The target was a YCII-related domain-containing protein from Candidatus Marinimicrobia.

Target sequence: MQKQTFIYQLKPTRPAMVDTPTEAEISVISNHFEYLKNLLDHDQLILAGRTEGAEFGIVIFEANDENAAKTIMEHDPAILNHVMIGELFPYRLALWRRH

Starting nanobody, numbered sequentially: QVQLQESGGGLVQAGGSLRLSCAASGSLSSLNVLGWYRQAPGKQRELVAVIMGTITSYADSVKGRFTISRDNAKNTVYLQMDSLRPEDTAVYYCNALKFGRNFLEYWGQGTQVTVSS

Modelled complex:
Amino acid sequence: MQKQTFIYQLKPTRPAMVDTPTEAEISVISNHFEYLKNLLDHDQLILAGRTEGAEFGIVIFEANDENAAKTIMEHDPAILNHVMIGELFPYRLALWRRH
Amino acid sequence: QVQLQESGGGLVQAGGSLRLSCAASGSLSSLNVLGWYRQAPGKQRELVAVIMGTITSYADSVKGRFTISRDNAKNTVYLQMDSLRPEDTAVYYCNALKFGRNFLEYWGQGTQVTVSS
Repeated sequence: MQKQTFIYQLKPTRPAMVDTPTEAEISVISNHFEYLKNLLDHDQLILAGRTEGAEFGIVIFEANDENAAKTIMEHDPAILNHVMIGELFPYRLALWRRH
Repeated sequence: QVQLQESGGGLVQAGGSLRLSCAASGSLSSLNVLGWYRQAPGKQRELVAVIMGTITSYADSVKGRFTISRDNAKNTVYLQMDSLRPEDTAVYYCNALKFGRNFLEYWGQGTQVTVSS
């Protein structure tokens, strides 16, 4: 089986974090950004971002299978520290700009 | 190919400390994420500590008591466990991830930590 594309959706565990994050939450979100940047630097991450109001974020990435994708999501600092809740899905990458 | 081998487990009284070591057969600098899992009897395996570069993260159950570190010159990952509790009793596994188009995951054999009350 060839490598596959996956998405995980991220939502804050504490809604007030959007406007008034604690110092601990700020630190975890910073580590989460660095985790995703590391994935990007190693060609694992396709795209990551969030809505402007931070209602949710998305992480689109490649993995060999669903077990590997789950491992990647679980090692995200935001997930490990329960600052965000993640939900993982297989993802069909259909359209990209400038292909 | 990387092989991981844990050491430093054993029996310790509550409140005590242990330091686990994980020796790698290949270069740790080639791995993206290093970590420790644990599995208590009858429970699912849980990720407890992670290091990526200089960034560390911990599960809430061990934060403030456990410290992950690495020494690339010795090709070794450490888990310093302080203020141990009986609920920390588990088999501890060293784990490593290599990111890329061919994602790889490496595991050690596990080392038993038993914390007596």

All structures and outcomes here were computed from predicted binding interfaces, not measured.

The first mutant changed nanobody phenylalanine 99 to tyrosine and glycine 100 to arginine, both in CDR3. Phe99 had rested against target Tyr35, Asn38, Leu39 and His42, and the Gly100 backbone had hydrogen-bonded to target Gln44. The mutant ranked far worse, leaving the starting design as the current lead. No reliable complex emerged. The added hydroxyl, the bulky arginine or both may have crowded the loop.

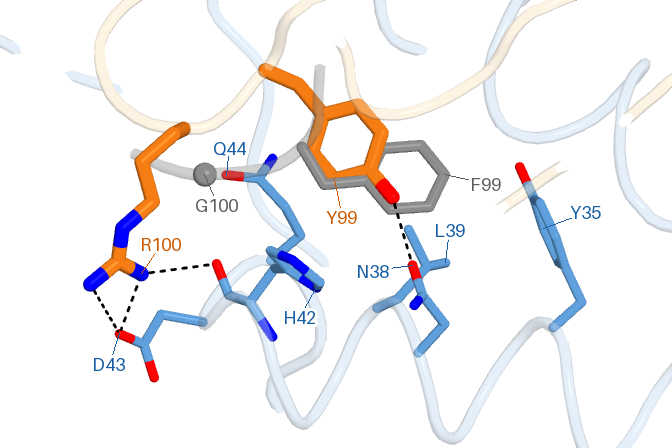
Phenylalanine 99 to tyrosine and glycine 100 to arginine, with old side chains gray, new ones orange, and target residues, including Tyr35, His42 and Gln44, blue. Only one of the repeated predictions is pictured each time, with dashes for its possible hydrogen bonds; some don't hold up in repeat predictions, and the text doesn't count them.

In CDR2, tyrosine 58 to proline was paired with alanine 59 to glycine. The Tyr58 backbone had hydrogen-bonded to target Asn81, while Ala59 had grazed target Leu80. Predicted binding was essentially unchanged, and neither mutation was kept. Pro58 preserved the backbone bond, which probably made the ring dispensable, and binder Asp60 gained contact with target Asn81.

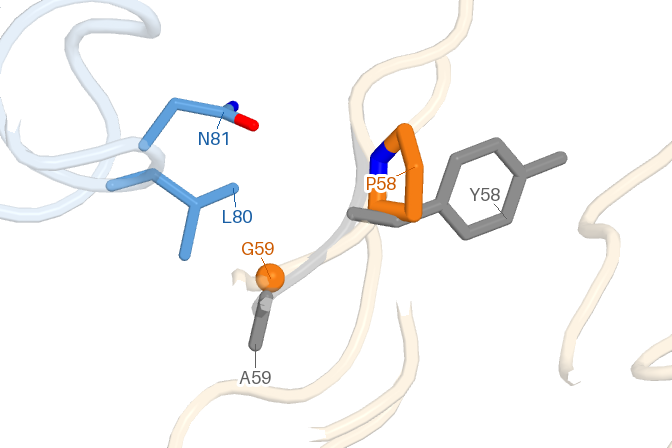
Tyrosine 58 to proline and alanine 59 to glycine, with target Leu80 and Asn81.

Next came leucine 104 to alanine and glutamate 105 to valine in CDR3. Leu104 had made no steady contact, and Glu105 had only brushed target Thr71. Predicted affinity was higher, and this mutant became the current lead. Ala104 stayed unengaged, but Val105 packed against target Ala68. Binder Val33 and Phe99 gained contacts with target His75 and Gln44, respectively, and binder Tyr37 hydrogen-bonded to target Glu74. Binder Asn32 lost its bond to target Asn38, and binder Val50 left target Leu80. A small hydrophobic group plausibly suited the Ala68 surface better than a carboxylate, though either mutation could have contributed.

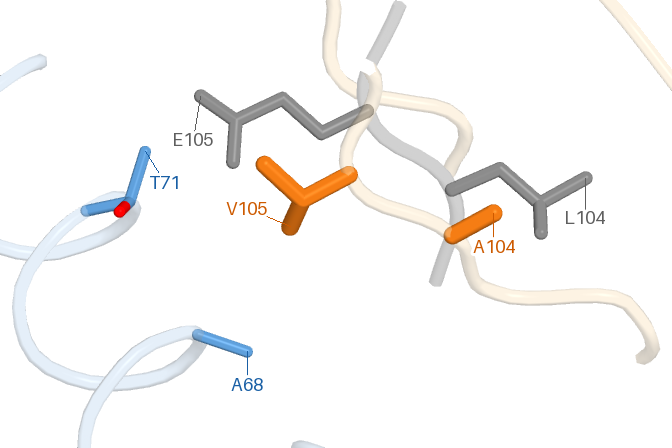
Glutamate 105 to valine and leucine 104 to alanine, with target Ala68 and Thr71.

On that background, CDR2 received valine 50 to asparagine and serine 57 to threonine. Val50 had leaned on target His75, and Ser57 had lightly touched target Asn31, Pro77, Leu80 and Asn81. The pair ranked better and was carried forward in the current lead. Asn50 hydrogen-bonded to both the backbone and side chain of His75, while Thr57 settled against Pro77 and Leu80. Binder Leu97 reached target Ile72, although binder Asn32 stopped packing against target His42. The amide appeared to satisfy polar groups that valine could not, and threonine's extra methyl suited a nonpolar patch, but their effects were not separated.

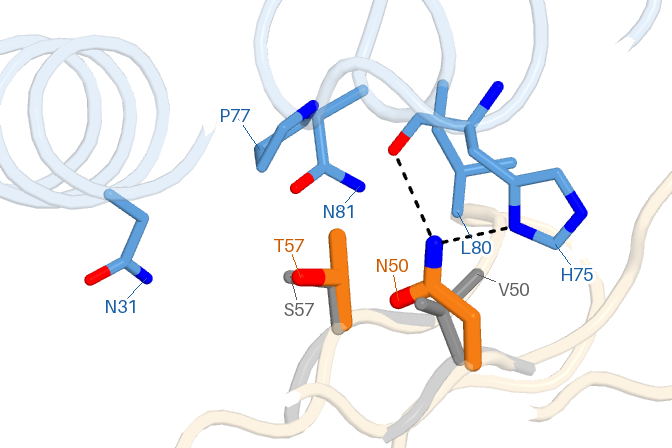
Serine 57 to threonine and valine 50 to asparagine, with target His75, Pro77 and Leu80.

Threonine 57 to tryptophan was then combined with phenylalanine 99 to isoleucine. Thr57 had contacted target Pro77 and Leu80, and Phe99 had spanned target Tyr35, Asn38, Leu39, His42 and Gln44. Predicted binding was much weaker, so the current lead stood. Trp57 touched target Asn31 and Pro77 but not Leu80, and Ile99 missed Tyr35 and Gln44. Binder Ile55 and Tyr37 also lost packing, despite new contacts farther along CDR3. The indole may have displaced CDR2, while isoleucine covered less surface than the ring.

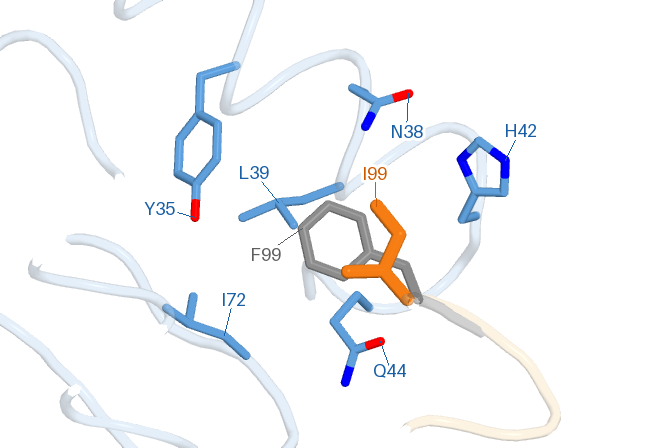
Phenylalanine 99 to isoleucine, with target Tyr35, Leu39, His42 and Gln44.

Another mutant carried glycine 35 to serine in CDR1 and glycine 100 to aspartate. Binder Gly35 had skimmed target His75, and Gly100 had bonded to target Gln44. It ranked far worse and was dropped. Ser35 hydrogen-bonded to His75, the Asp100 backbone bonded to target Lys3 and Gln44, and further bonds formed nearby. However, binder Leu97 left target Ile72, and binder Phe103 lost packing against target Ala63 and Asn64. The added hydrogen bonds apparently did not compensate for disturbed CDR3 packing.

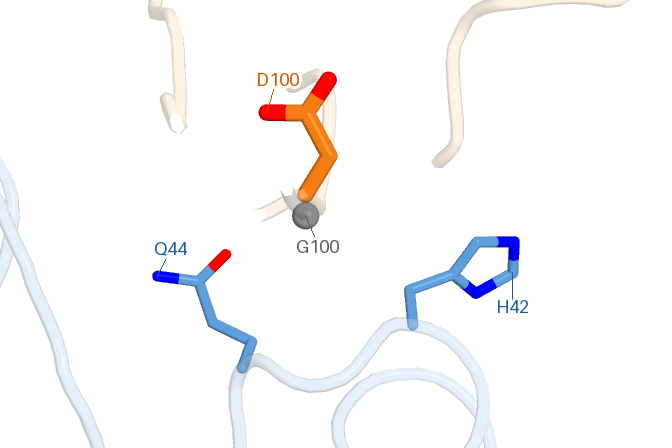
Glycine 100 to aspartate, with target His42 and Gln44.

Isoleucine 55 to threonine and tyrosine 58 to methionine followed in CDR2. Ile55 had lain against target Asn31 and Glu34, and Tyr58 had bonded to target Asn81. The ranking hardly moved, and the current lead was retained. Thr55 traded packing for a hydrogen bond to Glu34, perhaps an even exchange, while Met58 kept the backbone bond.

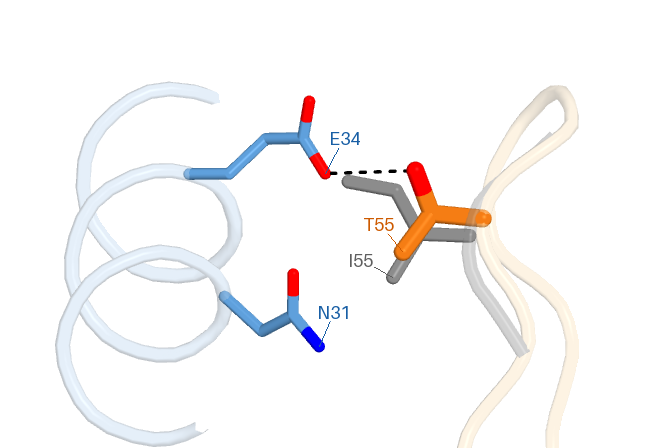
Isoleucine 55 to threonine, with target Asn31 and Glu34.

Glycine 35 to leucine, beside target His75, was tested with phenylalanine 99 to glutamine, which replaced the ring lying along target Tyr35, Leu39 and His42. Predicted affinity was far lower, and both were discarded. The nanobody could not be placed with confidence. Leucine may have lacked room, and polar glutamine may have been a poor substitute for aromatic packing.

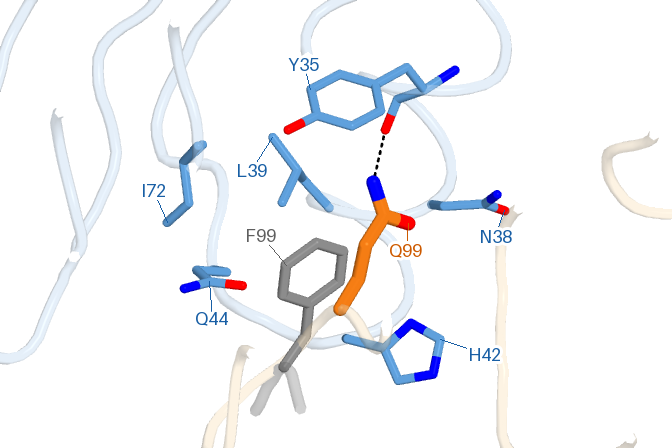
Phenylalanine 99 to glutamine, with target Tyr35, Asn38, Leu39 and His42.

The next mutant changed glycine 35 to proline and glycine 100 to valine, at the light contact with target His75 and the backbone bond to target Gln44. It ranked far worse than the current lead and gave no dependable binding arrangement. Both replacements restrict the backbone, so conformations open to glycine may have been lost.

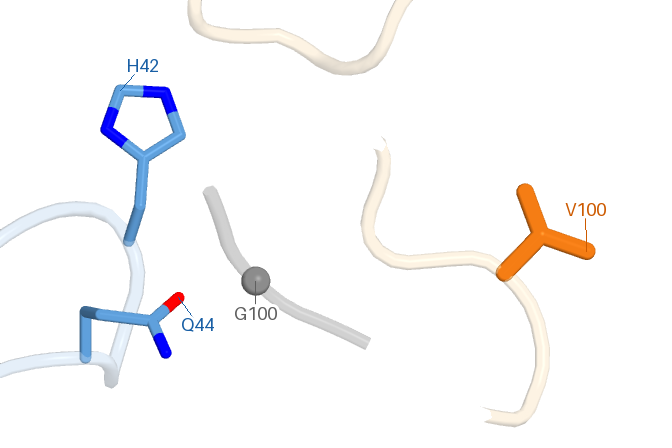
Glycine 100 to valine, overlaid on the earlier design's pose, with target His42 and Gln44.

Valine 33 to glycine in CDR1 accompanied phenylalanine 99 to valine. Val33 had touched target His75, and Phe99 had covered the target patch around Leu39. Weaker predicted binding ruled the pair out. Gly33 had no steady partner, and Val99 reached only target His42. Binder Met52 and Leu97 lost target Glu34 and Ile72, respectively, although binder Phe103 and Val105 added contacts. The smaller side chains probably left the interface underfilled.

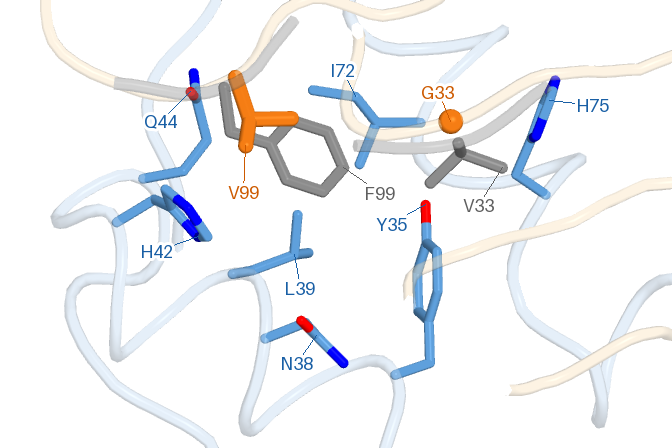
Phenylalanine 99 to valine and valine 33 to glycine, with target Leu39, His42 and His75.

In CDR2, methionine 52 to serine was joined by isoleucine 55 to threonine. Met52 had contacted target Glu34, Tyr35 and Asn38, and Ile55 target Asn31 and Glu34. Predicted affinity stayed about level, and neither was adopted. Ser52 hydrogen-bonded to Asn38, and Thr55 still touched Asn31. Binder Asn32 and Gly100 gained interactions with target His42, while binder Tyr37 slipped off target His75. New polar contacts seemed to offset the lost packing.

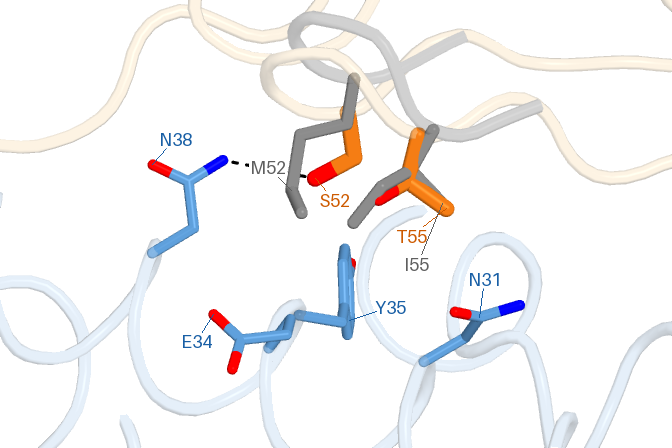
Methionine 52 to serine and isoleucine 55 to threonine, with target Asn31, Glu34 and Asn38.

Glycine 35 to threonine came with tyrosine 58 to leucine. The glycine had grazed target His75, and the tyrosine backbone had bonded to target Asn81. This mutant ranked much worse and was set aside. No credible complex was found. Because position 58 had tolerated proline and methionine, crowding at binder position 35 was the likelier cause.

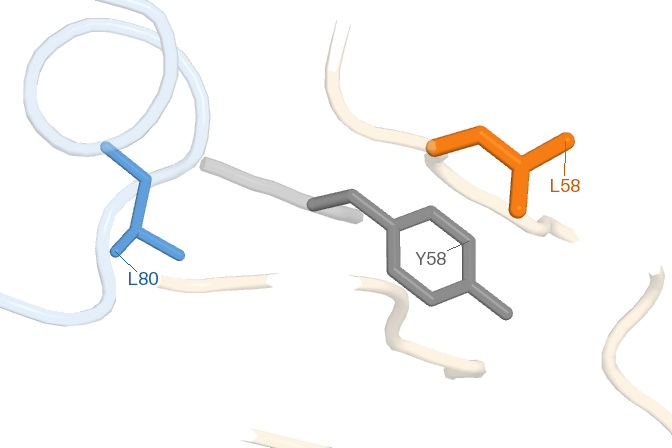
Tyrosine 58 to leucine, with target Leu80.

Glycine 35 to leucine and glycine 100 to leucine altered the residues that had met target His75 and Gln44, respectively. Predicted binding was far weaker, leaving the current lead in place. The pose was too uncertain to interpret, though one or both sites plausibly lacked space for a side chain.

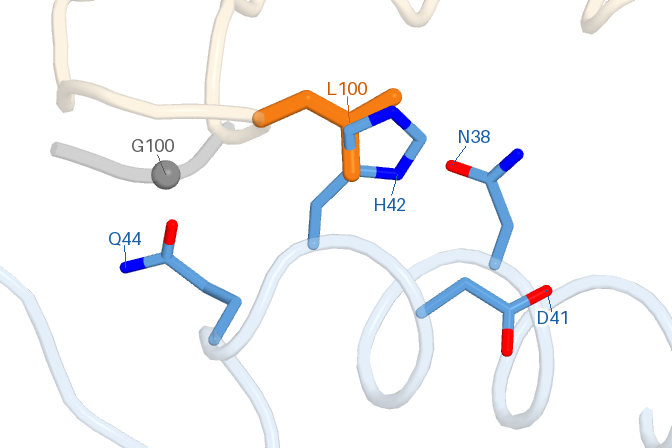
Glycine 100 to leucine, overlaid on the earlier design's pose, with target Asp41, His42 and Gln44.

Isoleucine 55 to valine was paired with arginine 101 to lysine in CDR3. Ile55 had packed against target Asn31 and Glu34, while Arg101 had scarcely reached target Lys3. The mutant ranked about the same and was not kept. Val55 held only Asn31, and Lys101 had no steady partner, suggesting that the lost contacts mattered little.

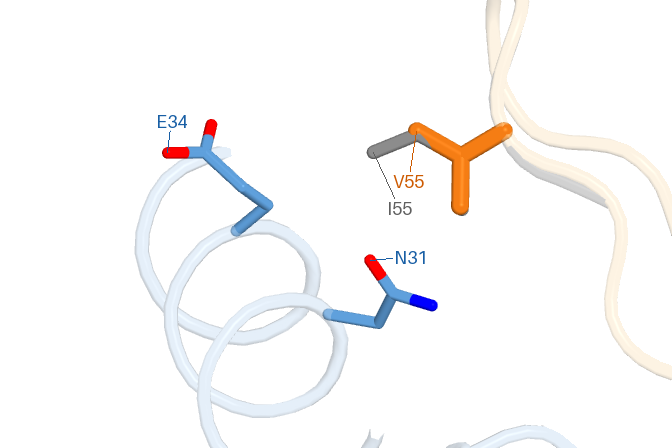
Isoleucine 55 to valine, with target Asn31 and Glu34.

Phenylalanine 99 to tyrosine was next combined with arginine 101 to phenylalanine. Phe99 had sat against target Tyr35, Leu39 and their neighbors, and Arg101 had brushed target Lys3. Much lower predicted affinity excluded this mutant. No trustworthy pose remained. Both Tyr99 mutants had now fared alike, hinting that the hydroxyl fitted poorly, although neither tested it alone.

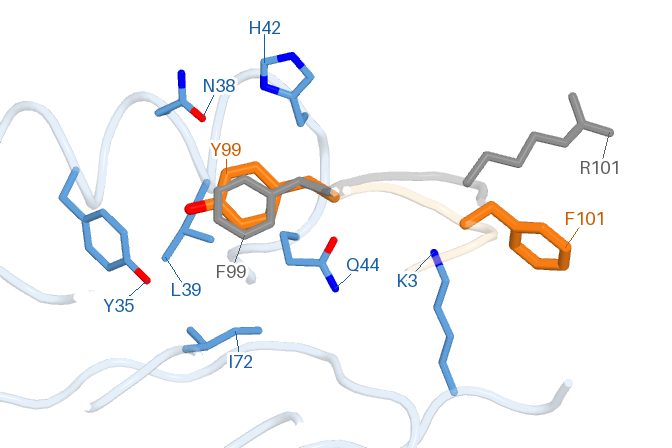
Phenylalanine 99 to tyrosine and arginine 101 to phenylalanine, overlaid on the earlier design's pose, with target Lys3, Tyr35 and Leu39.

Methionine 52 to serine was also tried with threonine 57 to asparagine. Met52 had rested on target Glu34, Tyr35 and Asn38, and Thr57 on target Pro77 and Leu80. Predicted binding was little changed, and the current lead remained. Ser52 bonded to Asn38, while Asn57 bonded to target Asn31 and kept Pro77. Hydrogen bonds again appeared to balance reduced packing.

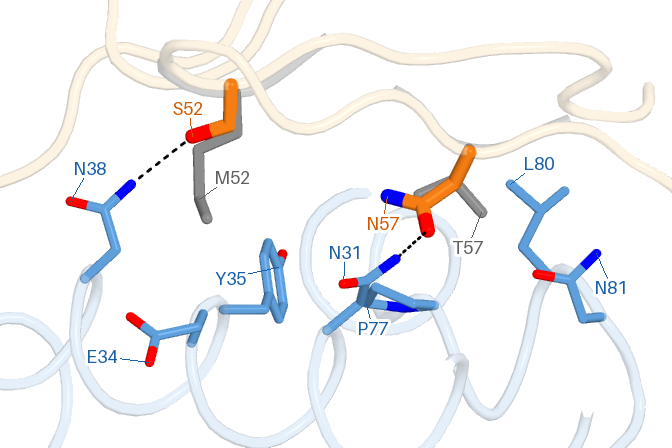
Threonine 57 to asparagine and methionine 52 to serine, with target Asn31, Asn38 and Pro77.

The best design carried valine 50 to asparagine, serine 57 to threonine, leucine 104 to alanine and glutamate 105 to valine. It ranked far better than the start, with a confidently predicted interface.

Final sequence: QVQLQESGGGLVQAGGSLRLSCAASGSLSSLNVLGWYRQAPGKQRELVANIMGTITTYADSVKGRFTISRDNAKNTVYLQMDSLRPEDTAVYYCNALKFGRNFAVYWGQGTQVTVSS

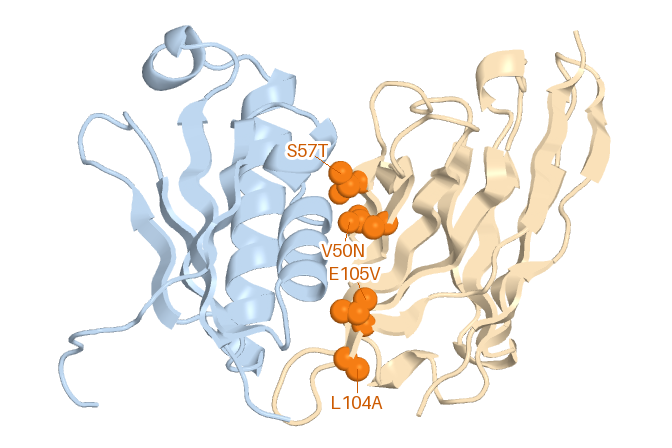
The final complex, with the target pale blue, the binder pale orange and mutated side chains as orange spheres.

Overall, the predictions favored hydrophobic CDR3 packing: Phe99 against target Tyr35, Leu39 and His42, and Leu97, Phe103 and a small nonpolar Val105 along target Ala68, Thr71 and Ile72. Around target His75, they favored hydrogen bonds from binder Asn50 and Asn95, supported by packing from binder Val33, Tyr37 and Leu47, with a compact Thr57 on target Pro77 and Leu80. Binder positions 52 and 55 accepted smaller polar residues, and position 58, which bonded through its backbone, accepted proline or methionine. The predictions disfavored every mutant that replaced binder Phe99, Gly35 or Gly100, though always alongside a second mutation. That pattern argued for keeping the plain aromatic ring and both glycines, and against adding hydrogen bonds at the expense of CDR3 packing.